# Editing a nanobody against the FAD-binding domain of UDP-N-acetylenolpyruvoylglucosamine reductase

Target, the PCMH-type FAD-binding domain of the *Phenylobacterium zucineum* enzyme: RVGGPADVIFLPEDEDDLAAFLKALPAEVPVTVLGVGSNTLVRDGGVDGVVIRLGKAFAKVEPRGEGRLYAGAAALDAVVAREAGKAGIAGLEFYRGVPGTIGGALVMNAGCYGAETKDVLVEAYALTRAGERLTLSNADLGYSYRKSARAAAEPLIFLGALFEGRPDDPAAIEARMAEITERREKTQPI

Starting nanobody: QVQLVESGGGSVQAGGSLRLSCAASGNISRIYMMGWFRQGPGKEREGVASINTRDGQAYYTDSVKGRFTISQDNAKNTIYLQMNSLKPEDTAMYFCAGSDVYFEDVDLDNNYEYWGRGTQVTVSS

Predicted structure:
């Protein structure tokens, strides 16, 4: 059933390590990328093929100037909202209310409170299953409600994304995020 | 804001035990996660253990599993790190950290916003 190493967990050191691993892995071996908090599925019957767990090298959050911010696929949505706000980048506050990681948000066009990933995404960075690098524009991802047509059509391993918001006063951004935080606490977030 | 103050560091021979404490004060009602990081001489800071302050769920880096235990005292807004079977490689400055975001990972510094000044642990052979 498994075409390569049976039920292997891979923890890449960086993007180059991940790409090299994928290039060496036979094409028929299934690959599953774990986000934070998916441990129970791996335990319950195993996962065919290889499970990839993205670590701190994939969790960076870095302002890039001109209202732009880079986030790795393993970065938490809520952390991205926080860091954008500190940098005076408005428009990303909704991520405070979105559970999970940027990688998941890129697949699902995740959103809440009237905003979603397509509203703020400039481009996403990914590897194909074969280990080839892609830069995917907002349009390339083919977003609709809670779906990316491109991600549905081809197994992609997201590395990160570049976001763009609007300059605004950090205090005003923090006030909007505080409102979201209060709403989450009333509804018992996780 | 939130203040984190570590205590309990010191010197001990290999095989010994120490208990670190981290008292949190200020606007702590929104702290969901607390944890311990350490930085040895010439090394990058690494996560050691973390705890969800709401339900007590704890997470550990592999090198300390079975030897270290993170715990909390609800009444005192304090977390602890019980360190048993200490090894020379555990020698480091130990930092307490806190976050208003829930997560299960131990080693992601970016997930933590509040940091203490650290307490030194030295394990001699």
């Amino acid at each position: 059933r498994v075409g390569g190493p049976a039920d292997v967990i891979f923890l890449p050191e960086d993007e180059d390590d991940l790409a090299a691993f994928l290039k060496a892995l036979p094409a028929e071996v299934p690959v599953t990328v774990l986000g934070v908090g998916s441990n129970t599925l791996v335990r319950d019957g195993g996962v065919d093929g290889v499970v990839i767990r993205l670590g701190k090298a994939f969790a960076k959050v870095e302002p890039r100037g001109e209202g732009r911010l880079y986030a790795g696929a393993a970065a938490l949505d809520a952390v991205v909202a926080r860091e954008a706000g500190k940098a005076g980048i408005a428009g990303l506050e909704f991520y405070r209310g979105v559970p999970g990681t940027i990688g998941g948000a890129l697949v699902m066009n995740a959103g809440c409170y009237g905003a979603e990933t397509k509203d703020v995404l400039v481009e996403a960075y990914a590897l194909t299953r074969a280990g080839e690098r892609l830069t995917l524009s907002n349009a390339d991802l083919g977003y609709s409600y809670r779906k990316s047509a491109r991600a549905a059509a081809e197994p992609l391993i997201f590395l990160g994304a570049l976001f763009e918001g609007r300059p605004d006063d950090p205090a005003a951004i923090e006030a909007r995020m505080a409102e979201i935080t209060e709403r989450r606490e009333k509804t018992q977030p996780i | 804001q939130v203040q984190l103050v570590e205590s309990g560091g010191g010197s001990v021979q290999a095989g010994g035990s120490l208990r670190l404490s981290c008292a949190a004060s200020g606007n702590i009602s929104r702290i969901y996660m607390m944890g311990w990081f350490r930085q040895g001489p010439g090394k990058e800071r690494e996560g050691v253990a973390s705890i969800n302050t709401r339900d007590g769920q704890a997470y550990y880096t592999d090198s300390v599993k079975g030897r270290f235990t993170i715990s909390q005292d609800n009444a005192k807004n304090t977390i602890y790190l019980q360190m048993n079977s200490l090894k020379p490689e555990d020698t480091a400055m130990y930092f307490c950290a806190g976050s208003d975001v829930y997560f299960e990972d131990v080693d992601l510094d970016n997930n933590y916003e509040y940091w203490g000044r650290g307490t030194q642990v030295t394990v001699s052979s």

The site combined the target's helical residues Ala78, Val79, Arg82, Glu83 and Arg96 with strand residue Val61 and loop residues including Val36, Lys56, Ala59, Leu76 and Ile190. The nanobody met it mainly through CDR3. All structures and binding effects described here were computed, and only experiments could confirm them.

Numbering runs sequentially along each chain, without an antibody scheme. Residues belong to the binder unless assigned to the target. The starting nanobody served as the first running best.

## Trial 1: p.Leu108Glu and p.Asn111Val

These CDR3 edits came out far behind in the prediction, with no reliable placement of the binder. Leu108 had rested against target Lys56 and Ala59, and Asn111 against target Leu76. Either the added charge or the lost amide could have been responsible.

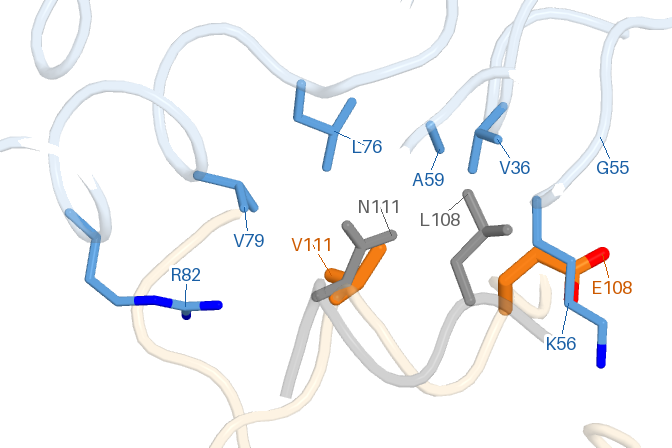
Edits p.Leu108Glu and p.Asn111Val near target Lys56, Ala59 and Leu76, with old side chains gray, new ones orange and target residues blue. The close-ups each come from a single predicted structure, whose polar contacts are dashed; the text goes by what most predictions agree on, which may be fewer bonds.

## Trial 2: p.Ser99Ile

The calculation strongly disfavored p.Ser99Ile. Ser99, in CDR3, had made no persistent target contact, and the variant could not be positioned with confidence. A bulkier side chain may have disturbed the loop itself.

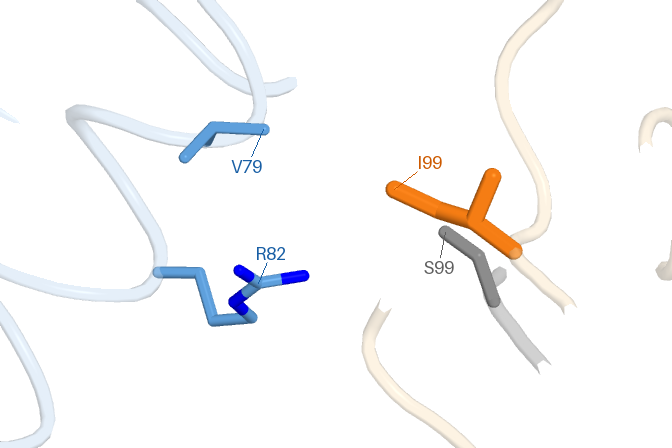
Edit p.Ser99Ile with target Val79 and Arg82.

## Trial 3: p.Leu108Gly

With p.Leu108Gly, the design fell far behind in the prediction and lacked a dependable binding mode. Glycine removed the side chain that had lain against target Lys56 and Ala59, probably sacrificing nonpolar contact while loosening the backbone.

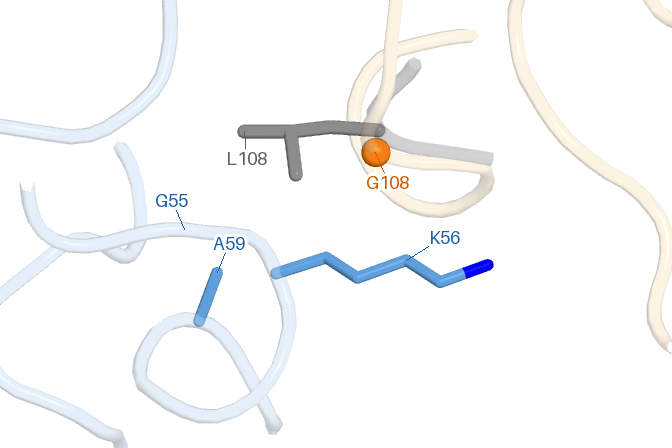
Edit p.Leu108Gly with target Gly55, Lys56 and Ala59.

## Trial 4: p.Ser99Asn

The edit p.Ser99Asn was heavily disfavored, leaving the modelled complex uncertain. Serine had no lasting target contact to lose. Since polar asparagine fared like nonpolar isoleucine, limited room seemed a likelier explanation than polarity.

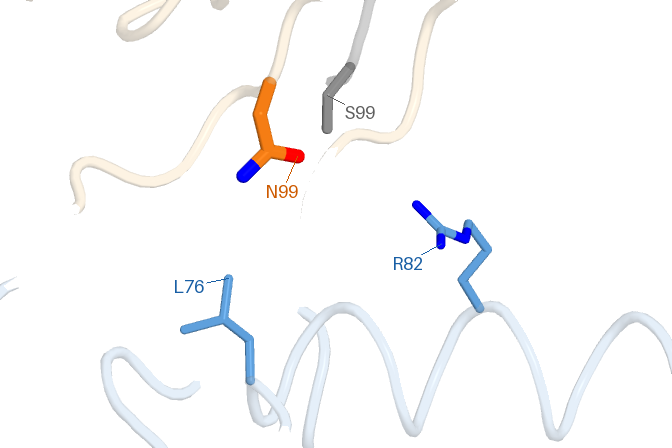
Edit p.Ser99Asn with target Leu76 and Arg82.

## Trial 5: p.Asn111Val and p.Tyr112Val

This pair finished well behind the running best, without a credible predicted pose. Asn111 had contacted target Leu76, whereas its CDR3 neighbour Tyr112 had only grazed target Arg82. Adjacent β-branched valines might have reshaped the loop, but their effects could not be separated.

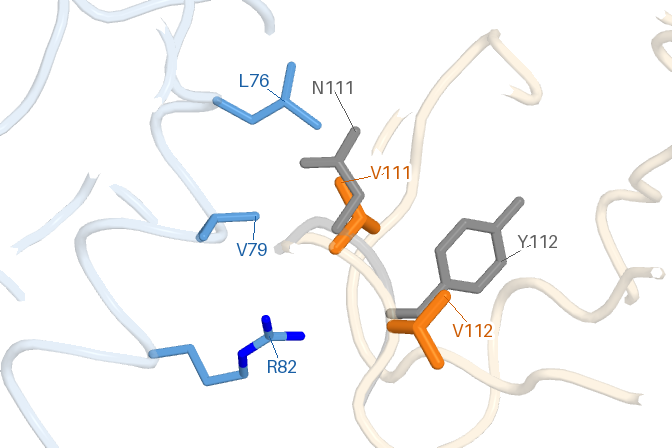
Edits p.Asn111Val and p.Tyr112Val with target Leu76, Val79 and Arg82.

## Trial 6: p.Asn111Trp and p.Glu113Asp

The calculation disfavored these edits by a wide margin and settled on no convincing complex. Tryptophan added considerable bulk where Asn111 had met target Leu76. Aspartate kept the charge of Glu113 in CDR3, but perhaps lacked the reach for its salt bridges to target Arg82 and Lys86.

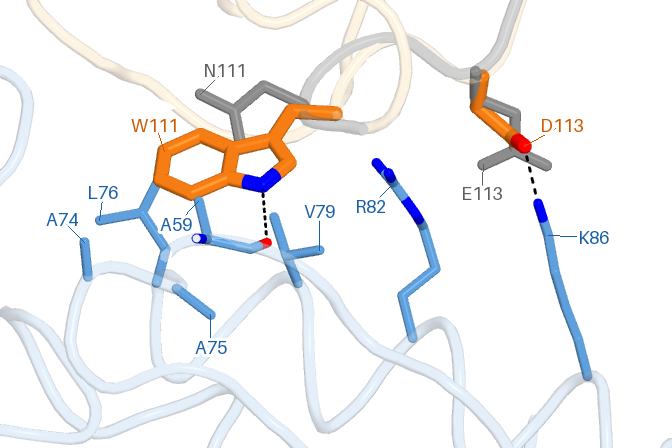
Edits p.Asn111Trp and p.Glu113Asp with target Leu76, Arg82 and Lys86.

## Trial 7: p.Val101Met

The edit p.Val101Met came out about level in the prediction and was not retained. In CDR3, Val101 had touched target Ala78, and the longer methionine also reached target Leu76 and Val79. However, Asn110 lost its hydrogen bond to the backbone of target Ala59, and Glu113 its salt bridge to target Lys86. Gains and losses may have cancelled.

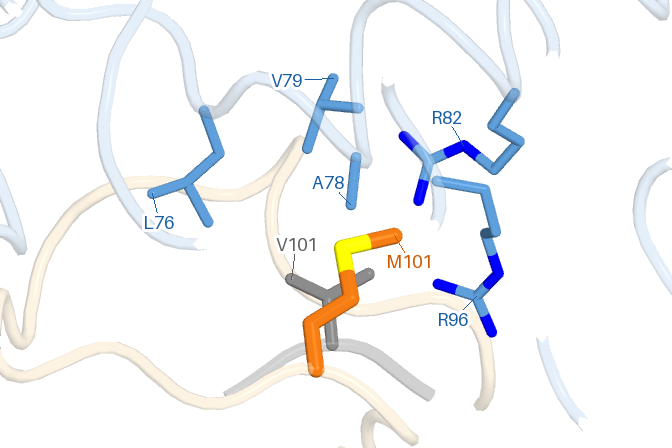
Edit p.Val101Met with target Leu76, Ala78 and Val79.

## Trial 8: p.Leu108Val

The calculation favored p.Leu108Val, which became the running best. Leucine had contacted target Lys56 and Ala59, while valine kept only the lysine contact, so added contact did not explain the gain. A compact, branched side chain may have steadied the loop while preserving nonpolar surface that glycine lacked.

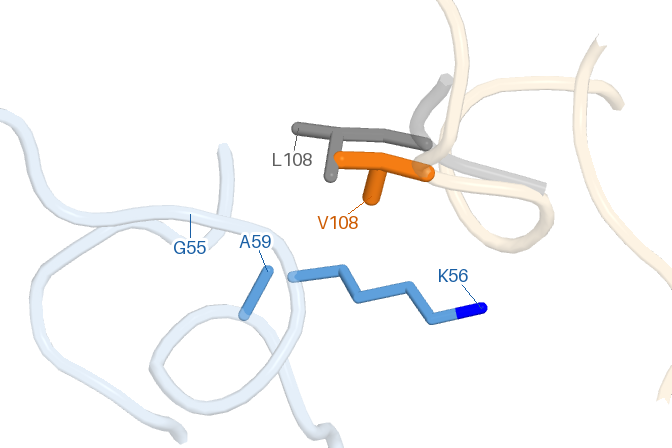
Edit p.Leu108Val with target Gly55, Lys56 and Ala59.

## Trial 9: p.Val108Asp

Introducing p.Val108Asp put the design far behind in the prediction, with no trustworthy pose. Valine had leaned against target Lys56, yet an acid was no substitute. This position probably needed hydrocarbon contact with the lysine more than an opposite charge, consistent with the earlier glutamate variant.

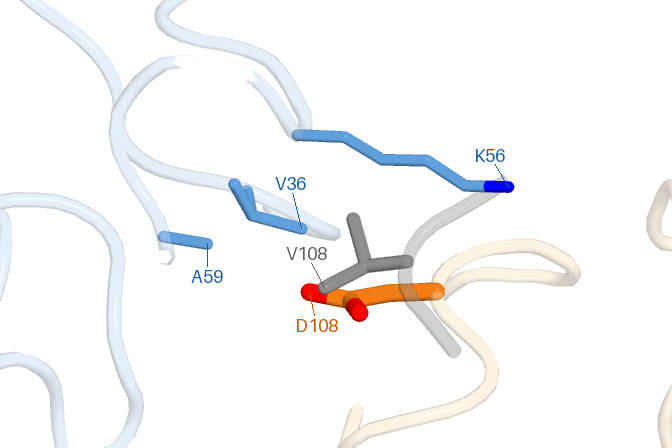
Edit p.Val108Asp with target Val36, Lys56 and Ala59.

## Trial 10: p.Asp100Gly and p.Asn111Arg

Together, these edits were strongly disfavored, and the binder's placement became uncertain. Glycine removed the CDR3 carboxylate that had formed a salt bridge with target Arg96. Arginine replaced the amide beside target Leu76, bringing positive charge near target Arg82. Either could have been costly.

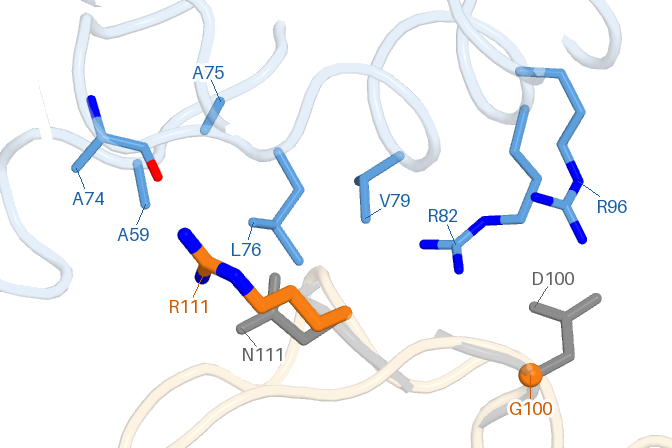
Edits p.Asp100Gly and p.Asn111Arg, laid onto the earlier design's pose, with target Leu76, Arg82 and Arg96.

## Trial 11: p.Glu104Asp and p.Asp107Leu

The prediction placed this CDR3 pair far behind and offered no secure binding mode. Glu104 had made no consistent target contact, whereas Asp107 had lain against target Lys56 and formed a salt bridge with it. Losing that bridge was a plausible cause, although it was not tested alone.

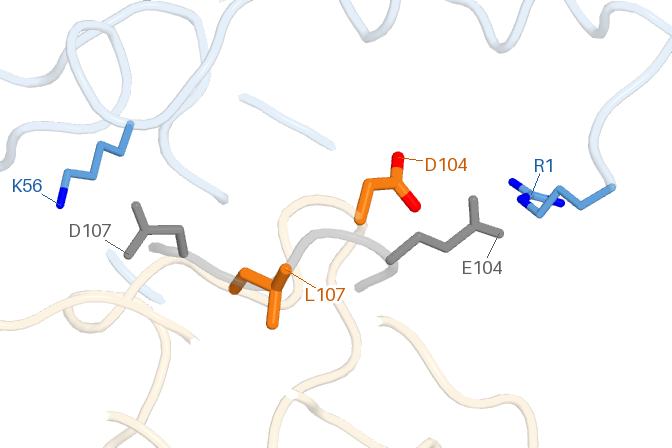
Edits p.Glu104Asp and p.Asp107Leu, laid onto the earlier design's pose, with target Arg1 and Lys56.

## Trial 12: p.Asp107Phe and p.Asn111Trp

These edits were sharply disfavored by the calculation, which found no reliable pose. Phenylalanine could not reproduce the salt bridge from Asp107 to target Lys56, and tryptophan may have crowded the space where Asn111 had met target Leu76.

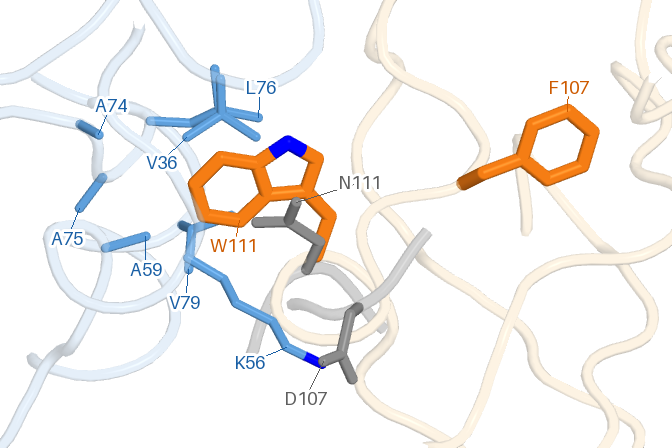
Edits p.Asp107Phe and p.Asn111Trp with target Lys56, Leu76 and Val79.

## Trial 13: p.Tyr112Val

On its own, p.Tyr112Val came out far behind in the prediction, with the complex poorly defined. The tyrosine's marginal contact with target Arg82 hardly explained so large an effect. Its ring may instead have supported CDR3 from within the nanobody.

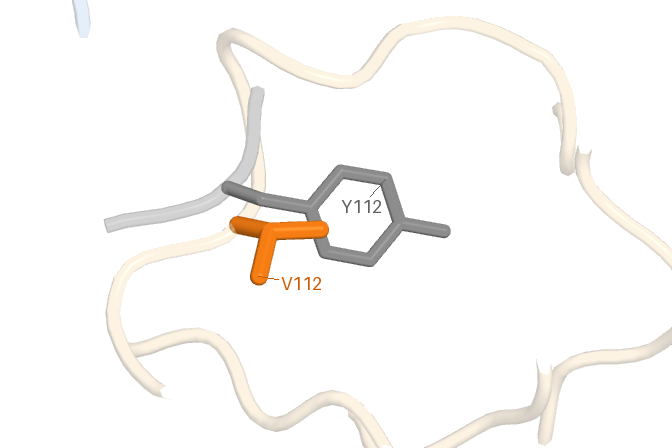
Edit p.Tyr112Val, with no target residue close enough to be drawn.

## Trial 14: p.Arg30Lys and p.Asn110Val

This pair came out ahead in the prediction and was carried forward. In CDR1, Arg30 had touched target Thr181 and formed a salt bridge with target Glu185, while lysine made no sustained contact.

In CDR3, Val110 gave up the asparagine's hydrogen bond to the backbone of target Ala59, but nestled against target Val61, Val79 and Glu83 and kept the backbone hydrogen bond to target Arg82. Asn111 lost contact with target Leu76. The new, largely nonpolar packing could explain the gain, though neither edit was isolated.

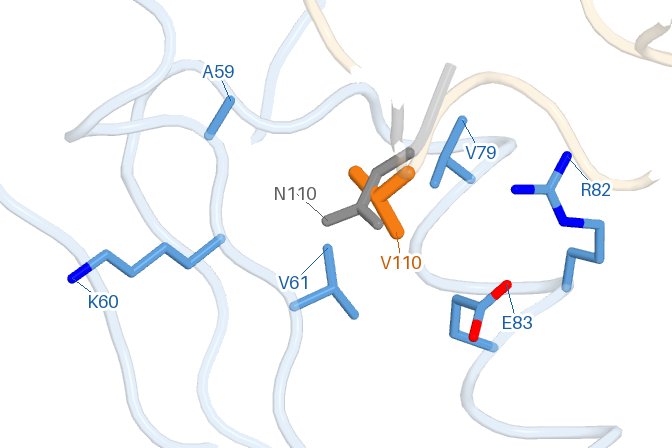
Edit p.Asn110Val with target Ala59, Val61, Val79, Arg82 and Glu83.

## Trial 15: p.Asn111Asp

The calculation weighed heavily against p.Asn111Asp and could not place the binder reliably. Asn111 had made a backbone hydrogen bond to target Arg82, which aspartate could in principle also make. Because even this similarly sized residue fared poorly, as had the pairs containing valine, tryptophan or arginine, the neutral amide itself may have mattered.

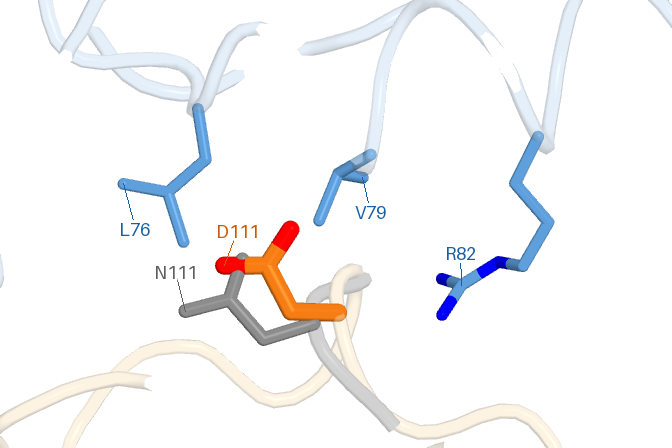
Edit p.Asn111Asp, laid onto the earlier design's pose, with target Leu76, Val79 and Arg82.

## Trial 16: p.Tyr32Val and p.Tyr102Arg

Favored by the calculation, these edits gave the next running best. In CDR1, Tyr32 had hydrogen-bonded to target Glu185, whereas valine made no stable contact. In CDR3, Tyr102 had brushed target Leu76, and arginine only skimmed target Leu76 and Ile190. These contacts did not explain the gain, and neither edit could be credited alone.

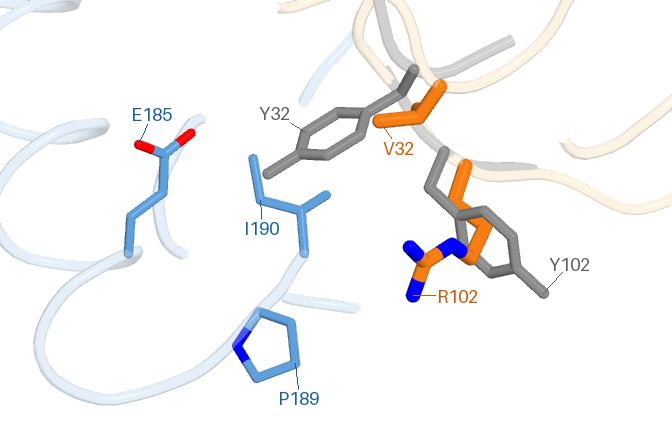
Edits p.Tyr32Val and p.Tyr102Arg with target Glu185, Pro189 and Ile190.

## Trial 17: p.Phe103Tyr

The edit p.Phe103Tyr fell far behind in the prediction. Both rings at this CDR3 position lay against target Leu76, so the contacts gave no clear reason. The added hydroxyl may have been crowded or left without a partner in nonpolar surroundings.

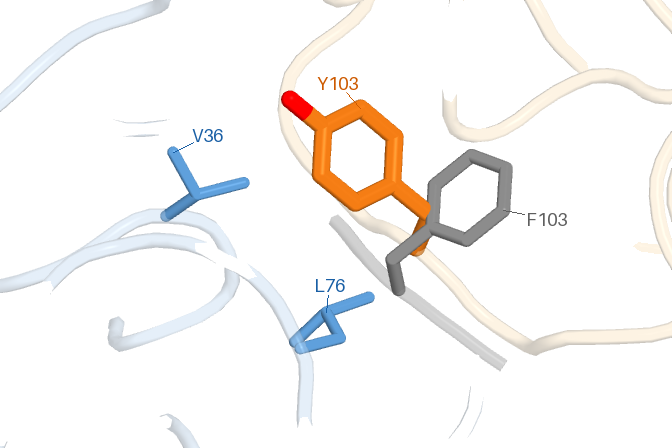
Edit p.Phe103Tyr with target Val36 and Leu76.

## Trial 18: p.Gln57Tyr

The calculation left p.Gln57Tyr roughly tied with the running best, which was kept. Neither residue at this CDR2 position engaged the target consistently, which probably explained the tolerance.

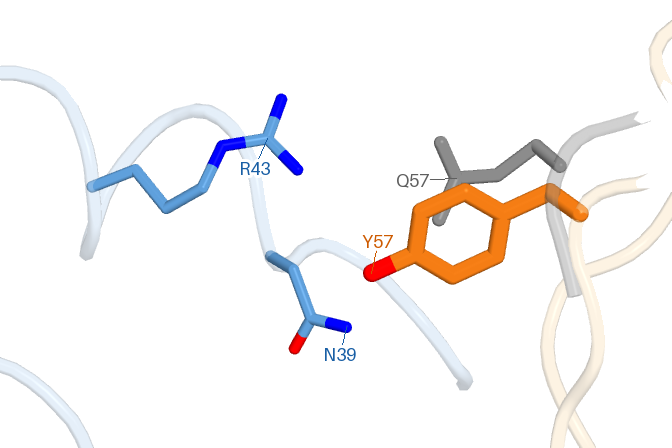
Edit p.Gln57Tyr with target Asn39 and Arg43.

## The final design

The best design overall came from trial 16 and carried p.Arg30Lys, p.Tyr32Val, p.Tyr102Arg, p.Leu108Val and p.Asn110Val. It came out far ahead of the start in the prediction, with a confidently modelled interface.

Final nanobody: QVQLVESGGGSVQAGGSLRLSCAASGNISKIVMMGWFRQGPGKEREGVASINTRDGQAYYTDSVKGRFTISQDNAKNTIYLQMNSLKPEDTAMYFCAGSDVRFEDVDVDVNYEYWGRGTQVTVSS

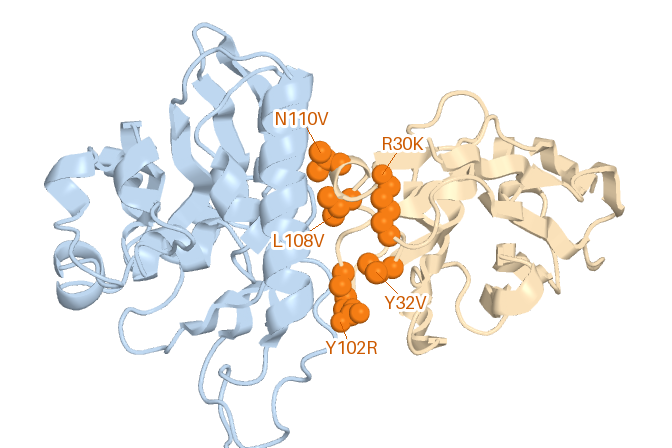
The final complex, with the target pale blue, the binder pale orange and side chains that differ from the start as orange spheres.

## What the predictions favored at this site

CDR3 carried the final interface, and the predictions favored nonpolar side chains at its centre. Val101 met target Ala78 and Val79, Phe103 met target Leu76, and Val110 met target Val61, Val79 and Glu83. Val108, which was preferred to leucine, lay against target Val36, Lys56 and Ala59.

Around this core, the favored designs kept acids facing basic residues. Asp100 formed a salt bridge with target Arg96, and Asp107 with target Lys56, although their removal was tested only alongside other edits. Target Arg82 touched Glu113 and hydrogen-bonded to the backbone at positions 110 and 111, while Asp105 contacted target Val36.

The predictions argued against glycine or an acid at 108, a hydroxyl on Phe103 and replacement of Asn111. They also favored keeping the small Ser99 and the aromatic Tyr112, which hardly engaged the target but may have held the binding loop in shape.